The target was 50S ribosomal protein L19 from the Patescibacteria group.

Target sequence: MANQVDVAGKKISIGDIVTINQKITEKDHEREQTFEGRVIAIKGSENSRTFTVRKVGAMNIGVERIFPANLPTITKIEVKKSIPVRRAKLYYLRKQI

Starting minibinder sequence: MSKEERVKETIRLYRMVQAMRASLVRIAPANPKADNKGTYKAIFYLQSIMDKLEKILEELEKQ

Predicted starting complex, target first:
């Protein structure tokens, strides 16, 4: 099971708190969006890796978003904090919030 | 419809859209340039819907 993945030129690990910037190019304008959360899973083979980022949203709901590692709209990913974990998937963190 | 009912329905909708997006991610071509069916565009549209549903929940929380 993979513990790390390369995204937008950065190496991302399970447990990291990341900020993901995406740029949307439409016919006549560009728009940027950000998503910040904790990397809780990395799945797939080298050619089709995905990573899952989780945050807590309104009404205390768990918001999880799966990203392909080579999603072309990801312009930037930053590691805000690296939290060491002993398990490749953080299922216990899903259960505890 | 009550606030509580609106919240529950909004969460239900969010989870449905989340599952749709996840399924599209699983079938998307590994090379985005080989995507002649607009799969990555659809993934982004579903992401936008999820963002709007999150905003609806934020507004309901303030009431």
């Amino acid at each position: 099971m993979a513990n790390q993945v390369d995204v937008a030129g950065k190496k991302i690990s399970i447990g990291d708190i990341v900020t993901i910037n995406q740029k949307i190019t439409e016919k006549d304008h560009e728009r940027e969006q950000t998503f910040e959360g904790r990397v809780i899973a990395i799945k797939g083979s080298e050619n089709s890796r995905t990573f899952t980022v989780r945050k807590v949203g309104a009404m205390n709901i768990g918001v999880e978003r799966i990203f392909p590692a080579n999603l072309p709209t990801i312009t930037k990913i930053e590691v805000k904090k690296s939290i060491p974990v002993r398990r490749a998937k953080l299922y216990y963190l899903r259960k505890q919030i | 419809m009550s606030k509580e009912e609106r919240v529950k329905e909004t969460i239900r909708l969010y989870r449905m859209v989340q599952a749709m997006r996840a399924s599209l991610v699983r079938i998307a071509p590994a090379n985005p340039k080989a995507d002649n069916k607009g799969t990555y565009k659809a993934i982004f549209y579903l992401q936008s819907i999820m963002d709007k549903l999150e905003k609806i929940l934020e507004e309901l929380e303030k009431q």

All structures and effects on binding described here were computed, and none was measured in an experiment.

## Trial 1: Pro29Val

Pro29Val, in the binder's first helix, was predicted to bind better than the starting design. Proline had made no consistent contact, whereas valine rested against target Ser48, Thr50 and Pro68. Binder Val25 also reached target Ile66, while binder Ala30 and Pro32 let go of target Asn70 and Pro72, respectively. A compact, branched side chain probably covered this patch well enough to outweigh those losses. The mutation was carried forward.

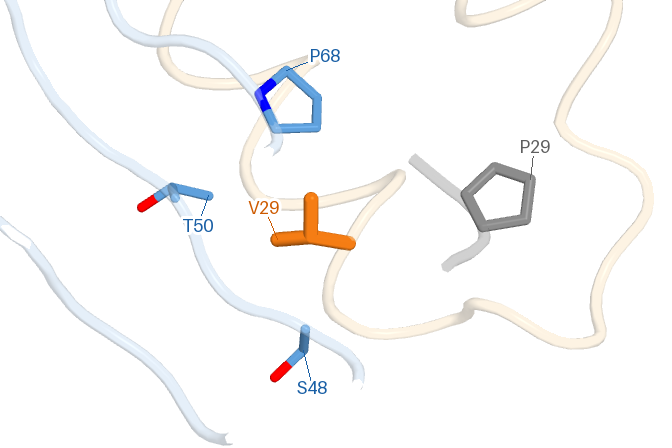
Pro29Val beside target Ser48, Thr50 and Pro68, with the old binder laid onto the new pose, the old side chain gray, the new one orange and target residues blue. These views use one predicted model apiece and draw its polar contacts as dashes; a bond that most other predictions lack is treated as absent in the text.

## Trial 2: Arg26Tyr and Val29Tyr

With Arg26Tyr and Val29Tyr together, the modelled interaction became far weaker than in the running best. Binder Arg26 had lacked a steady partner, while Val29 had covered target Ser48, Thr50 and Pro68. The variant could not be placed reliably on the target, so its contacts were unknown. Tyrosine may have been too large for the valine's site, but neither mutation was tested alone. Both were dropped.

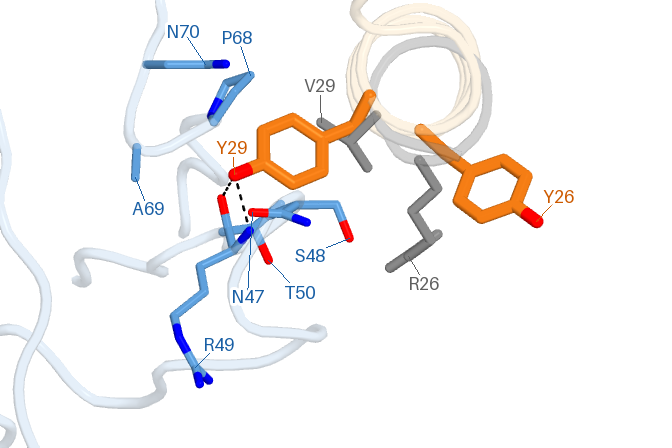
Arg26Tyr and Val29Tyr, with target residues including Ser48, Thr50, Pro68 and Asn70.

## Trial 3: Val25Met

Val25Met was predicted to be very harmful and was not kept. In the running best, this first-helix valine lay against target Ile66 and Pro68; with methionine, no trustworthy binding arrangement emerged. Both side chains are hydrophobic, so the problem was probably shape, with the long, flexible methionine fitting poorly where a short, branched residue had sat.

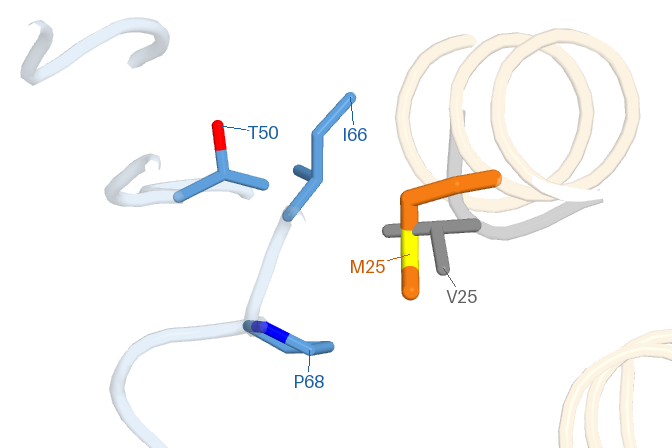
Val25Met near target Thr50, Ile66 and Pro68.

## Trial 4: Arg21Trp

Arg21Trp left predicted binding about the same. Binder Arg21 had lain along target Arg65, despite their shared positive charge, and hydrogen-bonded to the backbone of target Ile66. Tryptophan touched both residues without that bond, and binder Val25 lost its contact with target Ile66. Relief from charge repulsion may have roughly balanced these losses. The running best retained arginine.

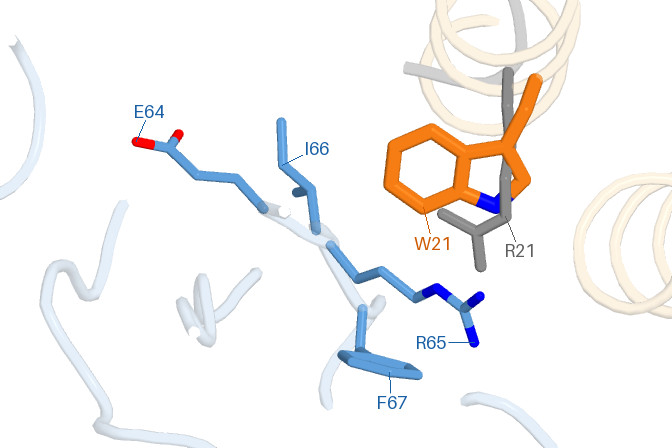
Arg21Trp alongside target Glu64, Arg65, Ile66 and Phe67.

## Trial 5: Ser48Gln

The predicted effect of Ser48Gln, in the second helix, was neutral. The binder's serine had hydrogen-bonded to target Arg31, and the longer glutamine bonded to target Glu26 instead. Elsewhere, binder Leu57 met target Ile61, while binder Phe44 left target Leu71 and Thr73. This looked like an even exchange of contacts, and the mutation was not adopted.

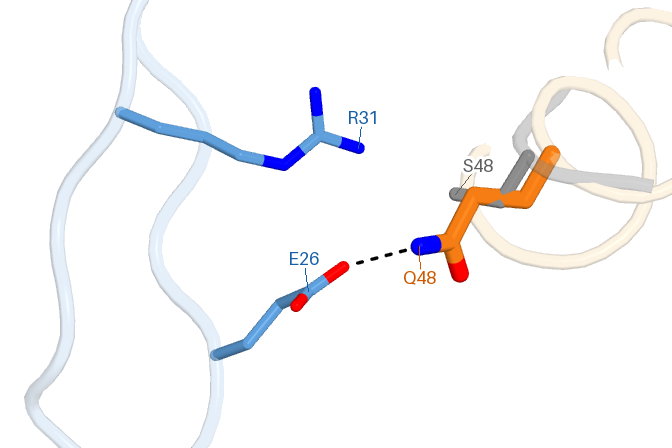
Ser48Gln with target Glu26 and Arg31.

## Trial 6: Glu54Trp

Glu54Trp weakened the modelled interaction and was discarded. The glutamate, on the binder's second helix, had formed a salt bridge with target Lys55. Tryptophan instead spread over target Gly57, Ala58, Ile61 and Val63. The added nonpolar contact apparently did not make up for removing the negative charge that complemented the lysine.

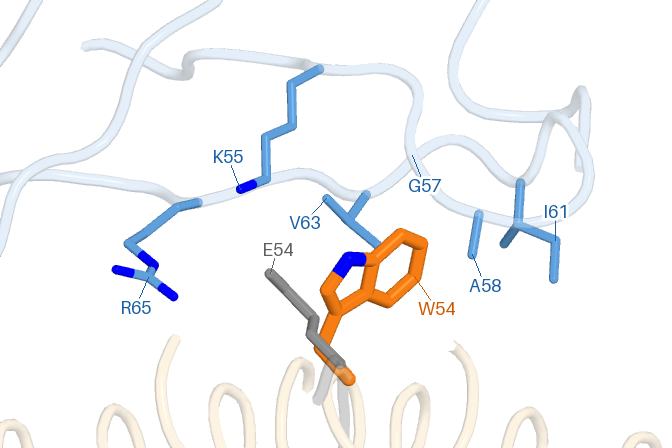
Glu54Trp among target Lys55, Gly57, Ala58, Ile61, Val63 and Arg65.

## Trial 7: Ile11Tyr and Glu58Asp

The combination of Ile11Tyr and Glu58Asp was predicted to bind worse. On the first helix, tyrosine preserved isoleucine's contact with target Ile61 and added a hydrogen bond to the backbone of target Gly62. Binder position 58, on the second helix, only grazed target Ala58 with either acid, and binder Glu54 gained a salt bridge to target Arg65. These apparent gains did not explain the decline, which could not be assigned to either mutation. Neither was kept.

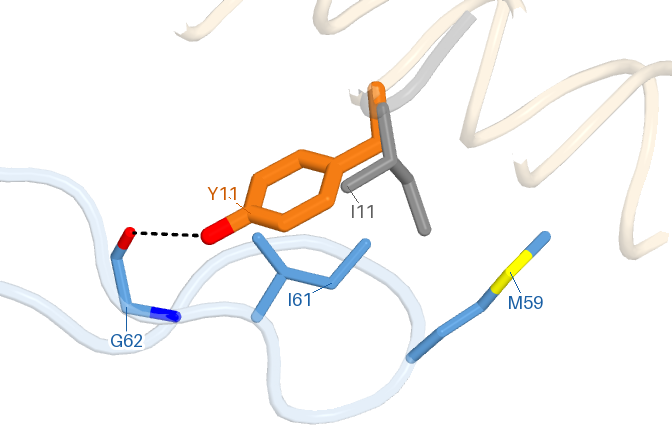
Ile11Tyr near target Met59, Ile61 and Gly62.

## Trial 8: Val25Asn

Val25Asn had a negative predicted effect, so valine stayed. Asparagine still touched target Pro68 but no longer met target Ile66. Along the binder's second helix, Ser48 and Asp51 lost their respective hydrogen bonds to target Arg31 and Gln33. Although asparagine is close to valine in size, its polar amide was probably a poor match for this hydrophobic patch.

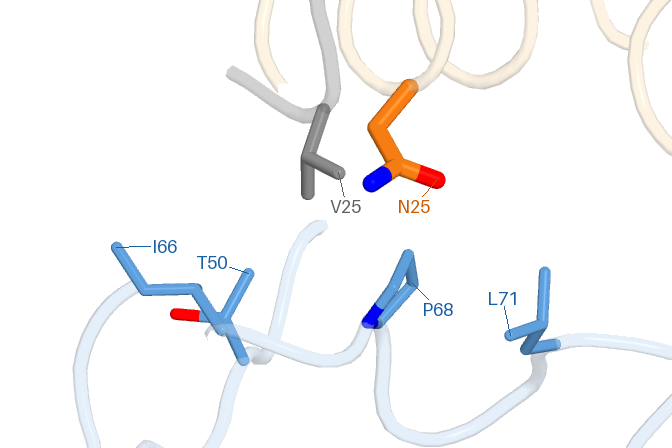
Val25Asn with target Thr50, Ile66, Pro68 and Leu71.

## Trial 9: Ala34Gly

Ala34Gly was predicted to be harmless, with no real gain. This position lay in the loop between the binder's helices, and neither residue made lasting contact with the target. Losing a methyl group and loosening the backbone seemed to matter little there. The running best was unchanged.

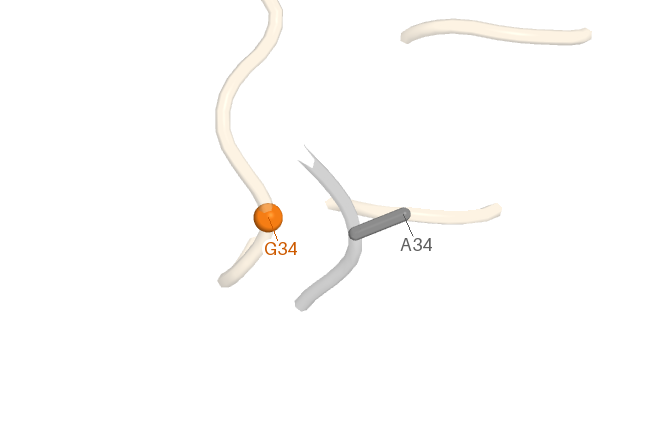
Ala34Gly, with no target residue close enough to be drawn.

## Trial 10: Gln18Glu

Gln18Glu made the modelled interaction far stronger and became part of the running best. On the first helix, glutamate kept glutamine's hydrogen bond to the backbone of target Glu64 but lost the accompanying packing. On the other helix, binder Phe44 exchanged target Leu71 and Thr73 for Gln22, Lys23 and Arg31, and binder Ser48 lost its bond to target Arg31. The local contacts did not explain so large a gain. The shift around Phe44 may have contributed, as may the added negative charge facing a target that is positive overall.

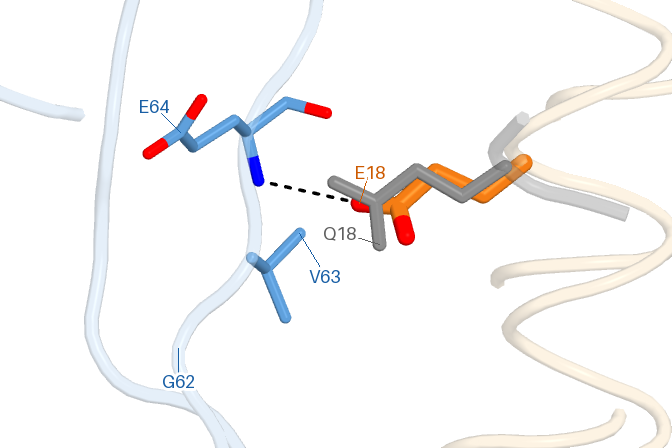
Gln18Glu beside target Gly62, Val63 and Glu64.

## Trial 11: Arg15Lys and Tyr40Val

Pairing Arg15Lys with Tyr40Val had a strongly negative predicted effect, and both were rejected. Lysine maintained the arginine's hydrogen bond to the backbone of target Gly62. On the second helix, tyrosine had spanned target Leu71 and Pro72, but valine reached only Leu71. Binder Phe44 also lost contact with target Lys23 and Glu32, along with its backbone hydrogen bond to target Gln33. Removing the broad aromatic ring seemed the likelier cause, though the mutations were not separated.

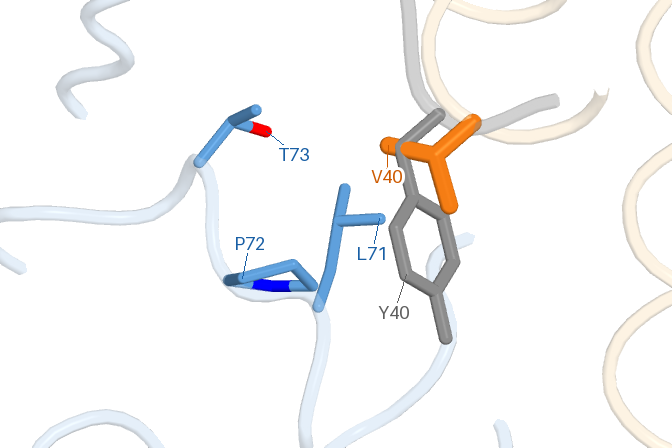
Tyr40Val next to target Leu71, Pro72 and Thr73.

## Trial 12: Ile11Phe

The Ile11Phe variant was predicted to bind worse than the running best and was set aside. Like isoleucine, phenylalanine leaned on target Ile61. However, binder Leu57 lost its packing against target Met59, and binder Glu61 lost its hydrogen bond to that residue's backbone. The bulkier ring may have disturbed how the neighbouring helix sat, a reading also consistent with the variant containing Ile11Tyr.

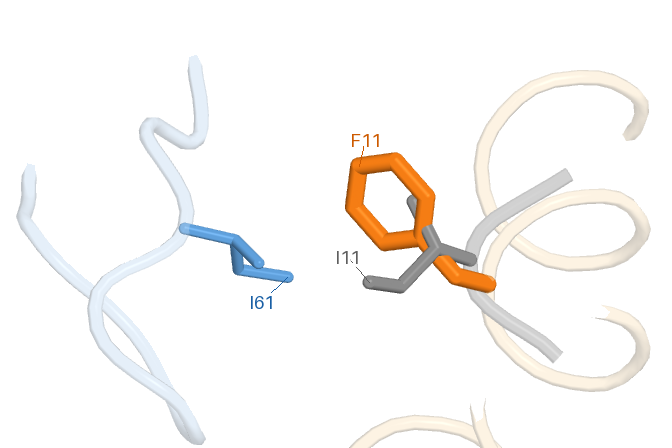
Ile11Phe with target Ile61.

## Trial 13: Val25Ala

With Val25Ala, the modelled interaction got weaker. Alanine stayed against target Pro68 but fell short of target Ile66, which valine had also covered. Taken with the methionine and asparagine results, this suggested that the site needed a hydrophobic side chain of about valine's size and shape. Valine was retained.

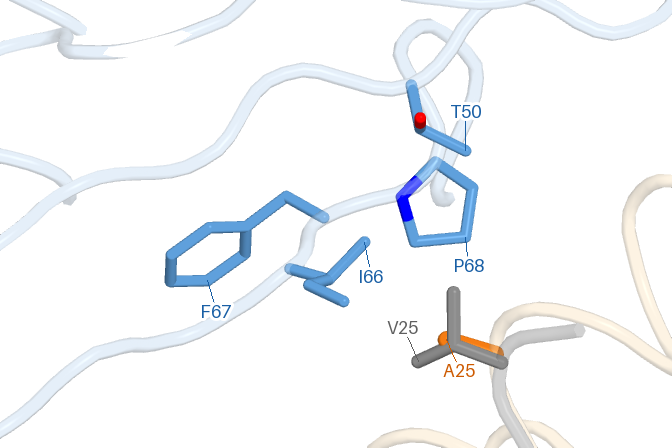
Val25Ala near target Thr50, Ile66, Phe67 and Pro68.

## Trial 14: Glu18Asn and Gln47Trp

Together, Glu18Asn and Gln47Trp were predicted to be highly harmful. The shorter asparagine lost the hydrogen bond to the backbone of target Glu64 and merely brushed that residue. On the second helix, tryptophan gave up glutamine's hydrogen bonds to target Gln22 and Gln33 and pressed against target Gln22, Arg65, Phe67 and Leu71. Binder Arg15 also lost its bond to the backbone of target Gly62. Lost hydrogen bonds and added bulk could both have contributed, so neither mutation could be singled out. Both were dropped.

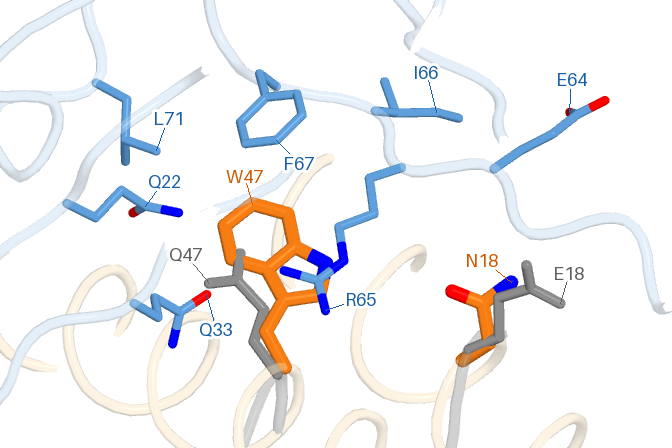
Glu18Asn and Gln47Trp, with target residues including Gln22, Gln33, Glu64, Arg65 and Phe67.

## Trial 15: Tyr45Ser

Tyr45Ser was predicted to bind far worse and was not carried forward. This second-helix tyrosine had rested on target Ile24 and hydrogen-bonded to target Glu26, whereas serine found no steady partner. Binder Tyr40 also lost target Pro72, and binder Phe44 slipped from target Gln22 and Lys23 back to Leu71 and Thr73. Serine's hydroxyl was apparently no substitute without the ring to provide reach and packing surface.

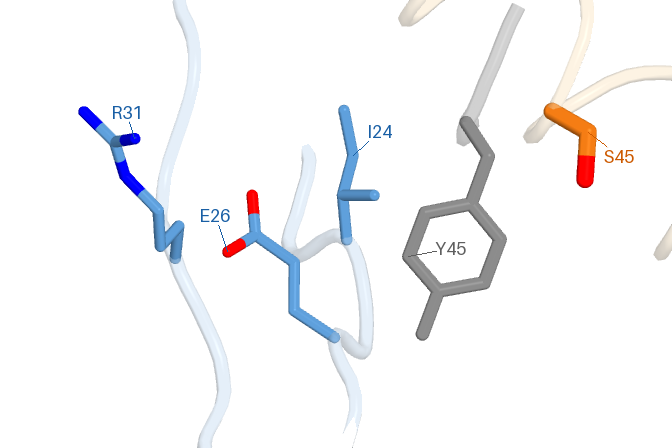
Tyr45Ser with target Ile24, Glu26 and Arg31.

## Trial 16: Phe44Trp

After Phe44Trp, the modelled interaction was essentially unchanged. Either ring lay across the target strands at Gln22, Lys23, Ile24, Arg31, Glu32 and Gln33, and the binder backbone kept its hydrogen bond to Gln33. Binder Lys41 took over from Tyr45 in touching target Ile24. This broad surface seemed to accommodate a larger aromatic residue without rewarding it, and phenylalanine remained in the running best.

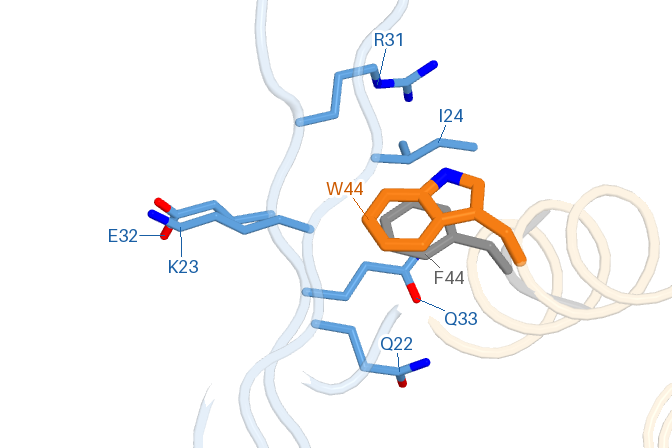
Phe44Trp beside target Gln22, Lys23, Ile24, Arg31, Glu32 and Gln33.

## Trial 17: Tyr14Trp

The predicted effect of Tyr14Trp was negative. Both residues contacted target Val63 from the first helix, but with tryptophan, binder Glu18 lost its hydrogen bond to the backbone of target Glu64, and binder Met50 parted from target Arg65. The larger ring may have held nearby binder residues away from this strand. The mutation was discarded.

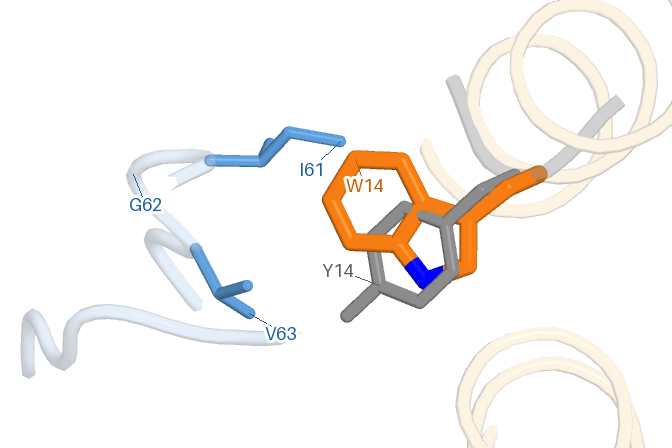
Tyr14Trp near target Ile61, Gly62 and Val63.

## Trial 18: Tyr14Leu and Gln47Gly

Combining Tyr14Leu and Gln47Gly was predicted to be helpful, and both were kept. Where tyrosine had sat against target Val63, leucine only skimmed target Ile61 and Val63. Glycine gave up glutamine's hydrogen bonds to target Gln22 and Gln33 and its packing against target Arg65, but its backbone now hydrogen-bonded to that arginine. Binder Glu54 gained contact with target Val63 while losing a bond to the backbone of target Ala58, and binder Leu57 left target Met59. Smaller side chains may have let the helices settle more comfortably on the target, although each mutation's share remained unknown.

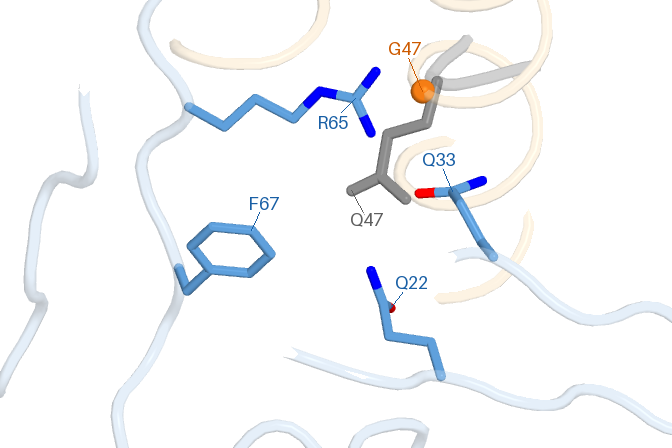
Gln47Gly with target Gln22, Gln33, Arg65 and Phe67.

## The final design and what the predictions favored

The best design overall carried Tyr14Leu, Gln18Glu, Pro29Val and Gln47Gly. It was predicted to bind far better than the start, and its interface was modelled with confidence.

Final sequence: MSKEERVKETIRLLRMVEAMRASLVRIAVANPKADNKGTYKAIFYLGSIMDKLEKILEELEKQ

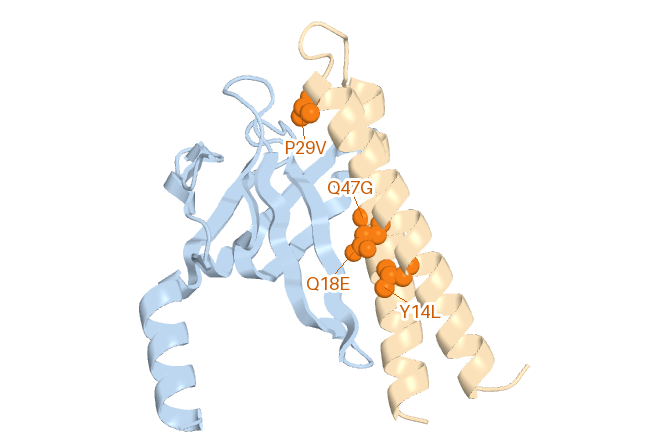
The whole final complex, with the target pale blue, the binder pale orange and the side chains that differ from the start shown as orange spheres.

On the binder's first helix, the predictions favored compact, branched hydrophobic residues: Ile11 against target Ile61, Val25 against target Ile66 and Pro68, and Val29 against target Ser48, Thr50 and Pro68. Between these patches, binder Arg15, Glu18 and Arg21 hydrogen-bonded to the target backbone at Gly62, Glu64 and Ile66, with glutamate strongly preferred to glutamine at position 18.

On the second helix, they favored aromatic residues: Tyr40 over target Leu71 and Pro72, phenylalanine or tryptophan at position 44 across the strands bearing target Ile24 and Gln33, and Tyr45 reaching target Ile24 and Glu26. Farther along, binder Asp51 and Glu54 supplied negative charges for target Arg65 and Lys55. Leucine at binder position 14 and glycine at 47 were favored as a pair.

The predictions argued against aromatic rings at binder position 11, tryptophan at 14 or 54, a longer, smaller or polar replacement for Val25, and trimming Tyr45 to serine. Tyrosine at 29, valine at 40 and tryptophan at 47 were also suspect, though each appeared only alongside another mutation. Overall, predicted binding seemed to depend more on matching shape and charge than on adding bulk.